# Side-chain replacements in an antibody against a DjlA-domain protein

The site on this co-chaperone DjlA N-terminal domain-containing protein from Chitinophagaceae mixes acidic, basic and nonpolar side chains along a helical surface flanked by loops. A binder must cover the nonpolar patches while leaving the charged groups either paired or in water. All structures and binding effects here are computed, not measured, and may be mistaken.

Target sequence: MMYNTYIDTADKAVCHLFLHCCFRDGNFSEAEIDSVSAKFVTLGLQKDLNFKDELVHYRSYKDTIADERQYIQDLISQINPTSELAVYSYCLELGLSDEALEFGEEELLKTIGTVLKIDATEQEIARKIFLQRQLVAANKFF

Starting antibody Fv: VH: QVQLQESGPGLVKPSETLSLTCSISGVSISDLLWSWIRQSPGKGLEWIGYIDYDGSSKYNPSLKSRLTISVDTSKNQFSLKITSVTAADTAVYYCASSDIDHPAYFAYWGQGTPVTVSS VL: EIVLTQSPATLSVSPGGRASLSCRASQSSLTPVSWYQQKPGQAPRLVIYGASKRATDISPRFSGSRSGTDFNLTISRMQSGDFAVYFCQQLYDLRTTFGQGTKLEIK

Predicted starting complex, target first:
Amino acid sequence: MMYNTYIDTADKAVCHLFLHCCFRDGNFSEAEIDSVSAKFVTLGLQKDLNFKDELVHYRSYKDTIADERQYIQDLISQINPTSELAVYSYCLELGLSDEALEFGEEELLKTIGTVLKIDATEQEIARKIFLQRQLVAANKFF
Amino acid sequence: QVQLQESGPGLVKPSETLSLTCSISGVSISDLLWSWIRQSPGKGLEWIGYIDYDGSSKYNPSLKSRLTISVDTSKNQFSLKITSVTAADTAVYYCASSDIDHPAYFAYWGQGTPVTVSS
Amino acid sequence: EIVLTQSPATLSVSPGGRASLSCRASQSSLTPVSWYQQKPGQAPRLVIYGASKRATDISPRFSGSRSGTDFNLTISRMQSGDFAVYFCQQLYDLRTTFGQGTKLEIK
């Protein structure tokens, strides 16, 4: 059973979902932290939250999440998104990088998509679009 | 091999400032989250606050108005200042640290330094 | 405001016996409780973190468990070095709270 009296706003839940998407097994790179921080700012979360504070919170419990599916359900319920695809797409961007062929992240993204009630076809389309955009960005045409 | 050692005056007069330093060896200051904790016979263990290497800190609200925690990365040292001390500040003071990736608990502790507030 | 309430305040156990110490958190949190042992004249020493994980060089006679906001430390086959004061601790909302301690003494 998971108790979560701290994560009591949508903004906190978004931040913690993003941190979870970026970090597997407690290995945090400076690049991964910067990636979440950039999206934190893009979404305006700094208006009400301090990113370093939320990182300390996440690090304090990340290794003791017993039921990952329930944890994701609780976060998404707290987010109560108006656009499930937008949430999925941000998670996809954070979970997949140029080196993202390791699909422990794949299992996490499947769980997120299922909880968001996005069908498998729509999930696959989103993934293909993101990977194509990454390939285009990595290629210097000129 | 991480070692923490508190230093500072063991006796402080009421209304003056308590000032302590924690010296750190065996680890880079940037790898840990650093805390001050005190222990008194009547009040047990009380967390004072923490600081990281870039100076970001959080203080116990009950002490916040009188506290400063500082870091000197060039000396691998943290310091604690508590102003306007009273007898209630008499305690053994510990520095302690958490791994920055695991901030929920204190893996390393100094030996503690007793401080008495008395005229 | 987080309060960690430990019980009992004092527990008497015969050598070789089993001790069970309780810590109750006033707030529900994802962050688990950790446990520290303190002998006279010494700093606290981490024994259990993450509710149930043993710290480095801690005997498997020490075990921790969690049920909701209730945490327990169990020590089996008590040895002379186990008689000490034990504190629970939790990080919540960036602040650390300690329980008031349980003194574990020879019966």

Numbering is sequential along each chain. Antibody residues are marked HC (heavy chain) or LC (light chain), and unmarked residues belong to the target.

## 1. HC D101->W + LC S28->V + LC P32->N

Predicted affinity decreases sharply from the start with HC D101->W + LC S28->V + LC P32->N. Originally, HC D101 in CDR-H3 forms a salt bridge with target R59, while in CDR-L1 the LC S28 backbone hydrogen-bonds to T5 and LC P32 rests against T64. The mutant has no reliable pose. Losing the charge pair or the proline's rigidity could contribute, but the effects cannot be separated.

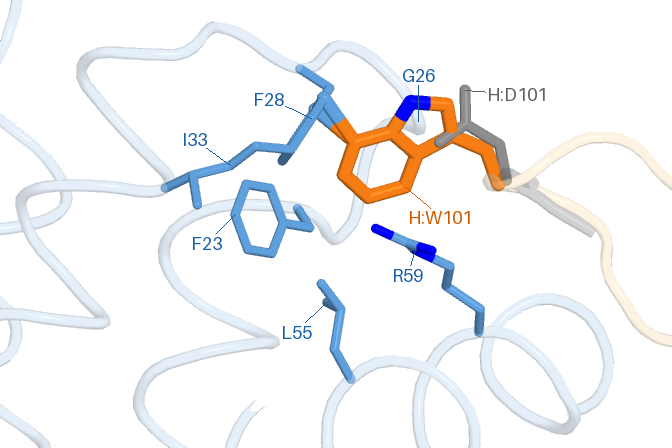
HC D101->W, with the old side chain gray, the new one orange, and target residues including F28, L55 and R59 blue. The close-ups each come from a single predicted structure, whose polar contacts are dashed; the discussion ignores those that don't recur across predictions.

## 2. HC A104->E + LC K53->H + LC L94->N

The mutant HC A104->E + LC K53->H + LC L94->N comes out far behind in the prediction. Beforehand, HC A104 sits against S60, LC K53 in CDR-L2 grazes D63, and LC L94 in CDR-L3 covers D53, V56 and H57. Glutamate may fit poorly in an alanine's space, though no dependable complex emerges to test this idea.

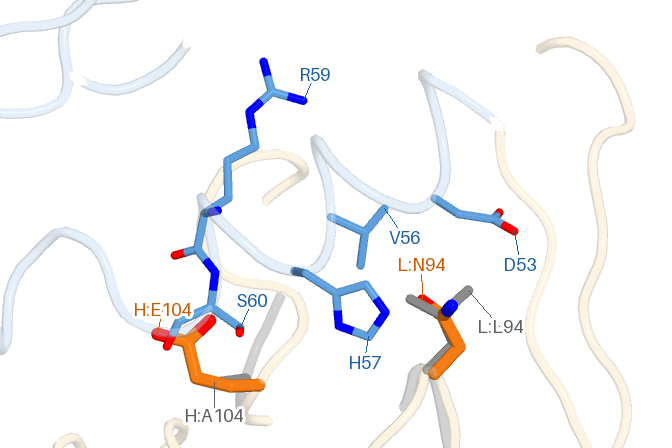
LC L94->N + HC A104->E, laid onto the earlier pose beside target D53, V56, H57, R59 and S60.

## 3. LC S29->V

With LC S29->V, predicted binding is reduced. This CDR-L1 serine only brushes T5, and valine makes similarly faint contact with M2 and T5. These contacts do not explain the loss.

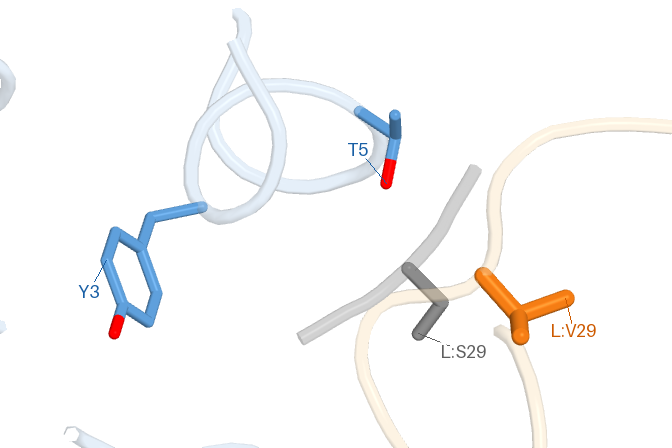
LC S29->V near target Y3 and T5.

## 4. LC L94->E

LC L94->E makes the modelled interaction much weaker. Leucine lies against D53, V56 and H57, whereas the glutamate mutant cannot be placed with confidence. Repulsion from the acidic D53 and the cost of burying a charge are plausible causes.

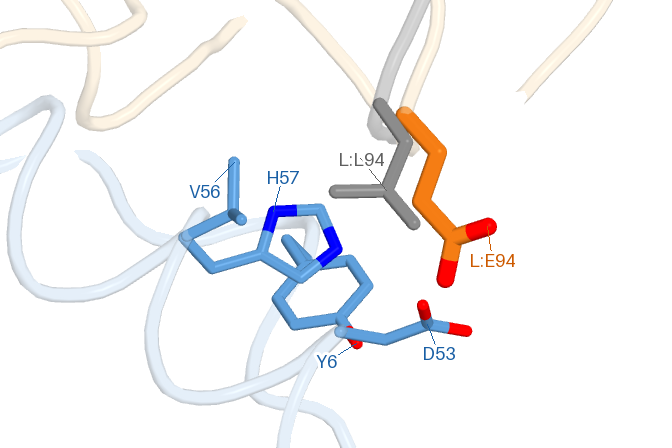
LC L94->E, overlaid on the earlier pose with target Y6, D53, V56 and H57.

## 5. HC Y50->F + LC Y92->Q + LC L94->F

An antibody carrying HC Y50->F + LC Y92->Q + LC L94->F is predicted to bind more weakly. LC F94 keeps the leucine's partners, but HC F50 gives up a marginal contact with V56 and LC Q92 lacks the tyrosine's hydrogen bond to T5. LC T31 also loses its hydrogen bond to S60. Gains elsewhere, including a backbone hydrogen bond from HC D101 to K62, apparently fail to compensate.

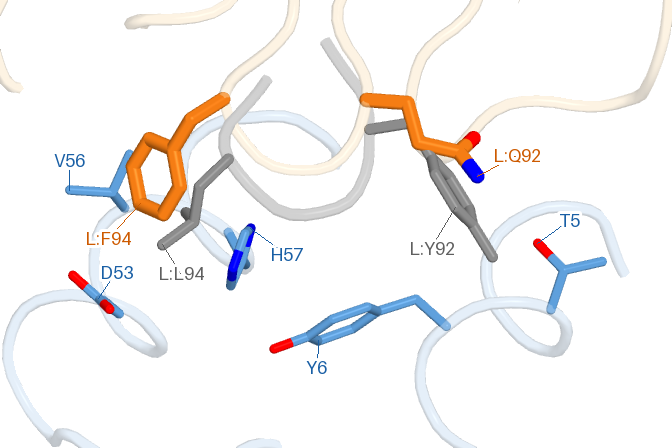
LC L94->F + LC Y92->Q with target T5, Y6, D53, V56 and H57.

## 6. HC S56->Y

Predicted affinity increases with HC S56->Y, and this mutant succeeds the starting design as the running best. The CDR-H2 serine hydrogen-bonds to K52. Tyrosine instead hydrogen-bonds to N50 and D53 and lies against all three residues. Its longer reach probably lets the ring cover this junction of loop and helix while the hydroxyl finds polar partners.

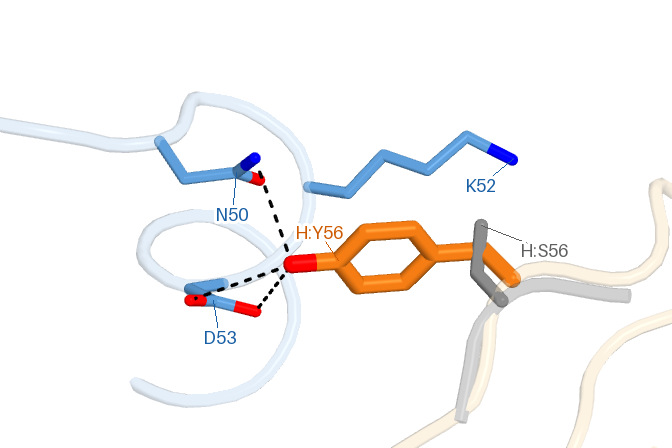
HC S56->Y beside target N50, K52 and D53.

## 7. LC L30->M + LC L91->I + LC Y92->L

Adding LC L30->M + LC L91->I + LC Y92->L leaves predicted binding essentially unchanged, so the set is not kept. In the running best, LC L30 contacts Y3 and Y61 and makes a backbone hydrogen bond to T64. Methionine preserves these and reaches Y71. LC I91 stays peripheral, skimming V56 as well as S60, and LC L92 drops the tyrosine's now faint contacts with T5 and Y6. The largely conserved hydrophobic character may explain the tolerance.

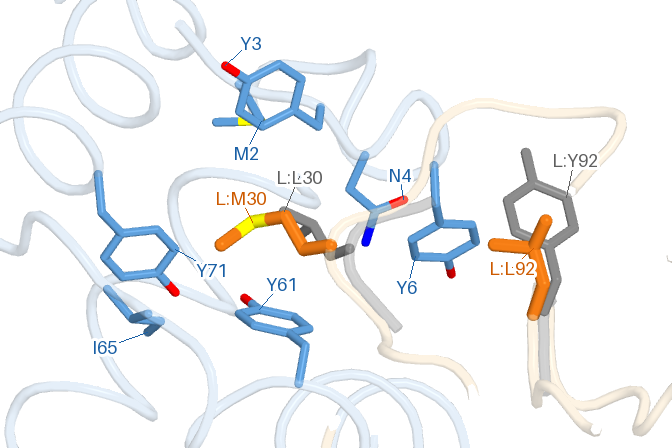
LC L30->M + LC Y92->L among target residues including Y3, Y6, Y61 and Y71.

## 8. HC I100->Y + LC L30->F + LC L91->R

Predicted binding is greatly reduced by HC I100->Y + LC L30->F + LC L91->R. Before replacement, LC L30 lies against Y3 and Y61, while HC I100 and LC L91 just reach R59 and S60, respectively. No trustworthy pose is found afterwards. All three side chains grow, and arginine may bring positive charge near R59, so crowding and repulsion are both possible.

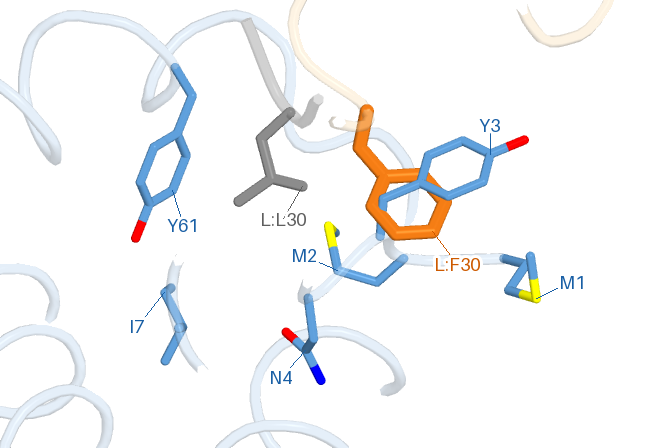
LC L30->F, superimposed on the earlier pose near target Y3, N4, I7 and Y61.

## 9. HC D101->N

HC D101->N comes out about level in the prediction and is not adopted. The salt bridge with R59 becomes a hydrogen bond, suggesting that a neutral polar partner of similar size serves this arginine about as well.

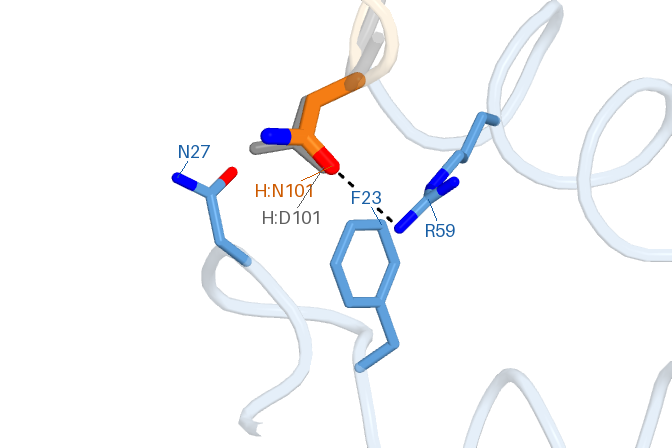
HC D101->N with target F23, N27 and R59.

## 10. LC S29->D

Predicted affinity holds roughly steady with LC S29->D, and serine stays. In the running best it grazes Y3, while aspartate lightly meets N4 and T5. Given the loss with valine, this edge position may prefer a polar or non-beta-branched residue.

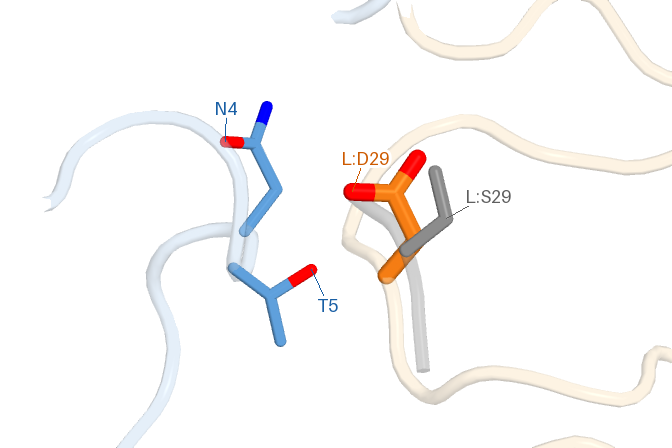
LC S29->D near target N4 and T5.

## 11. HC D54->N + LC Y92->L + LC L94->Q

The combination HC D54->N + LC Y92->L + LC L94->Q is predicted to bind more tightly and becomes the running best. HC N54 in CDR-H2 gives up the salt bridge to K52. LC L92 settles against Y6, which the tyrosine only brushes. LC Q94 trades the leucine's contacts with V56 and H57 for a hydrogen bond to the D53 backbone, while still resting on that residue.

Nearby, LC Q27 meets Y6, LC P32 meets Y61, and LC S28 gains a backbone-to-backbone hydrogen bond with T5. HC Y56 loses some packing, and LC L30 loses its bond to T64. This mutant alone cannot assign the gain to one replacement.

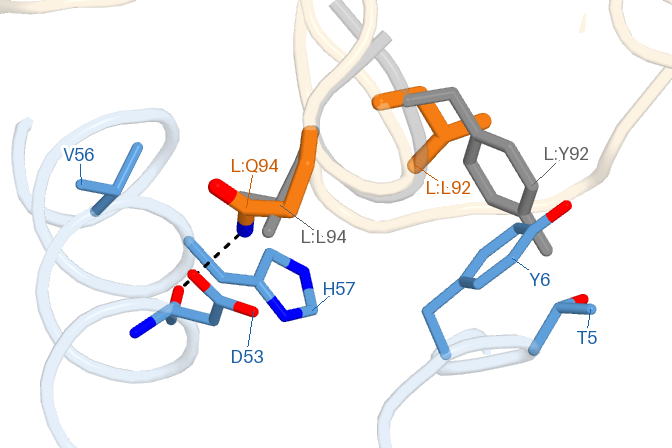
LC L94->Q + LC Y92->L beside target T5, Y6, D53, V56 and H57.

## 12. LC Q94->L

The modelled interaction gets weaker with the reversion LC Q94->L, so glutamine is retained. Leucine contacts D53 and V56 but cannot make the side-chain hydrogen bond. Other contacts shift both ways, with LC K53 losing its bond to the D63 backbone. Glutamine therefore contributes in this background, probably because its neutral amide can donate a hydrogen bond, which neither leucine nor charged glutamate can. Asparagine also has an amide, but it is shorter and appears only alongside other replacements.

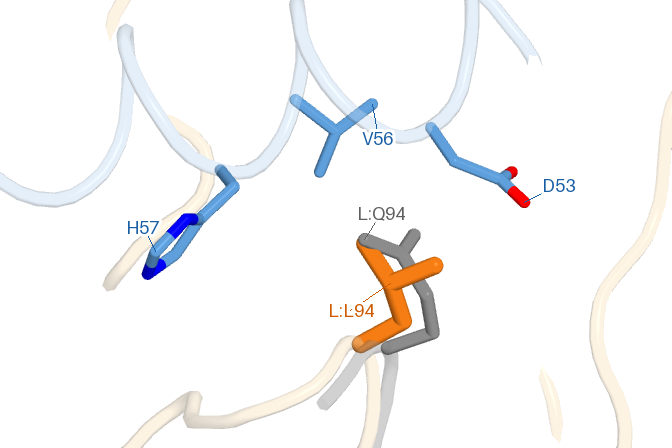
LC Q94->L against target D53, V56 and H57.

## 13. LC L30->F

On its own, LC L30->F leaves predicted binding about the same and is not carried forward. Phenylalanine keeps the leucine's current contacts with N4, Y61 and Y71 and adds I7. This tolerance hints that the loss in mutant 8 involves its other replacements, although the backgrounds differ.

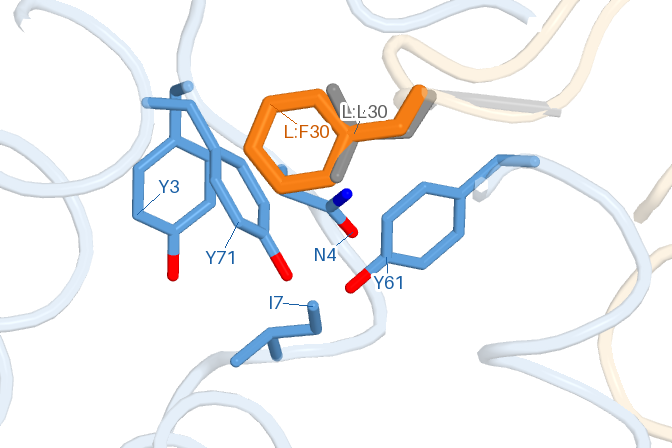
LC L30->F among target Y3, N4, I7, Y61 and Y71.

## 14. HC N54->D

The reversion HC N54->D roughly ties with the running best in the prediction, and asparagine remains. Aspartate restores the K52 salt bridge where asparagine has no stable contact. The attraction may only repay the cost of removing water from both charges, so this position probably adds little to the gain in mutant 11.

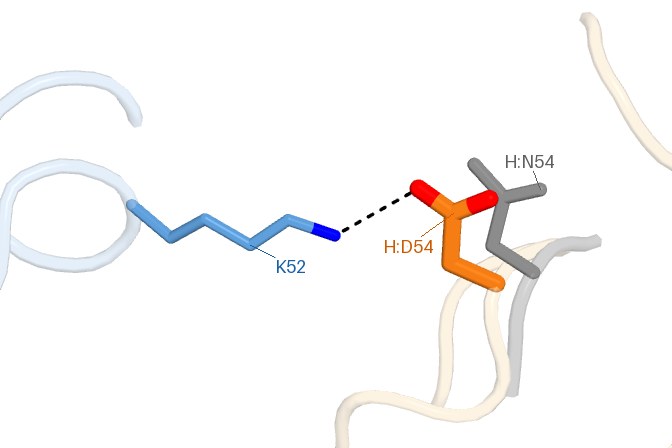
HC N54->D with target K52.

## 15. LC P32->V

With LC P32->V, predicted affinity decreases steeply, and proline is kept. Proline nestles against Y61 and T64, whereas the mutant adopts a different pose in which valine merely grazes T121. The proline ring likely supplies both a close fit and a constraint on the shape of CDR-L1.

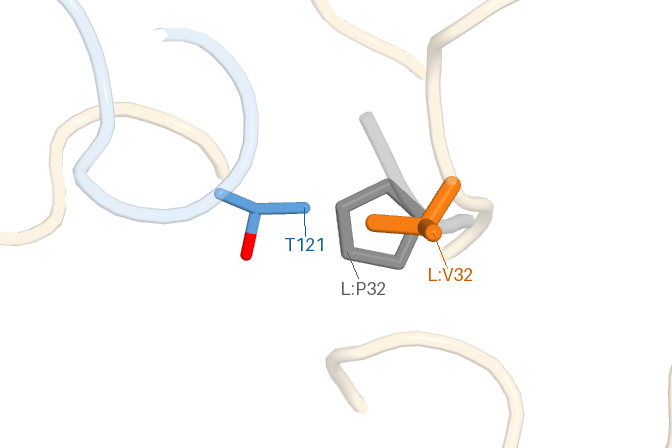
LC P32->V near target T121, with the old binder laid onto the new pose.

## The final design and what the target favors

The overall best is mutant 11, which carries HC D54->N + HC S56->Y + LC Y92->L + LC L94->Q. It comes out far ahead of the start in the prediction, with a confidently modelled interface.

Final sequence: VH: QVQLQESGPGLVKPSETLSLTCSISGVSISDLLWSWIRQSPGKGLEWIGYIDYNGYSKYNPSLKSRLTISVDTSKNQFSLKITSVTAADTAVYYCASSDIDHPAYFAYWGQGTPVTVSS VL: EIVLTQSPATLSVSPGGRASLSCRASQSSLTPVSWYQQKPGQAPRLVIYGASKRATDISPRFSGSRSGTDFNLTISRMQSGDFAVYFCQQLLDQRTTFGQGTKLEIK

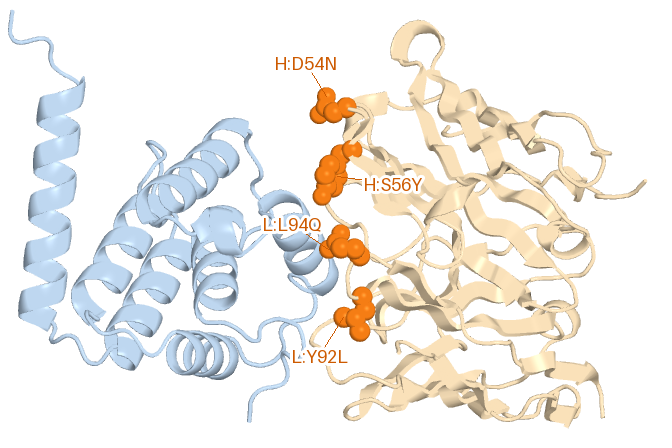
The whole final complex, with the target pale blue, the binder pale orange, and side chains that differ from the start as orange spheres.

The predictions most clearly favor two neutral hydrogen-bonding side chains around target D53: HC Y56, which also engages N50 and K52, and LC Q94, which reaches the target backbone. They favor keeping LC P32 against Y61 and T64. A hydrophobic residue suits LC position 30 near Y61 and Y71, with no evident reward for extra bulk, and either aspartate or asparagine serves at HC positions 54 and 101.

The modelled interface also rests on the HC K58 salt bridge to D53, HC P103 and HC A104 against the helix, and hydrogen bonds from LC S28 to T5, LC T31 to S60, and HC H102 and LC K53 to D63. LC Q27, LC L92 and LC D93 gather around Y6. None of these positions is tested alone.

The predictions disfavor glutamate at LC position 94, valine at LC position 29, and giving up the proline at LC position 32.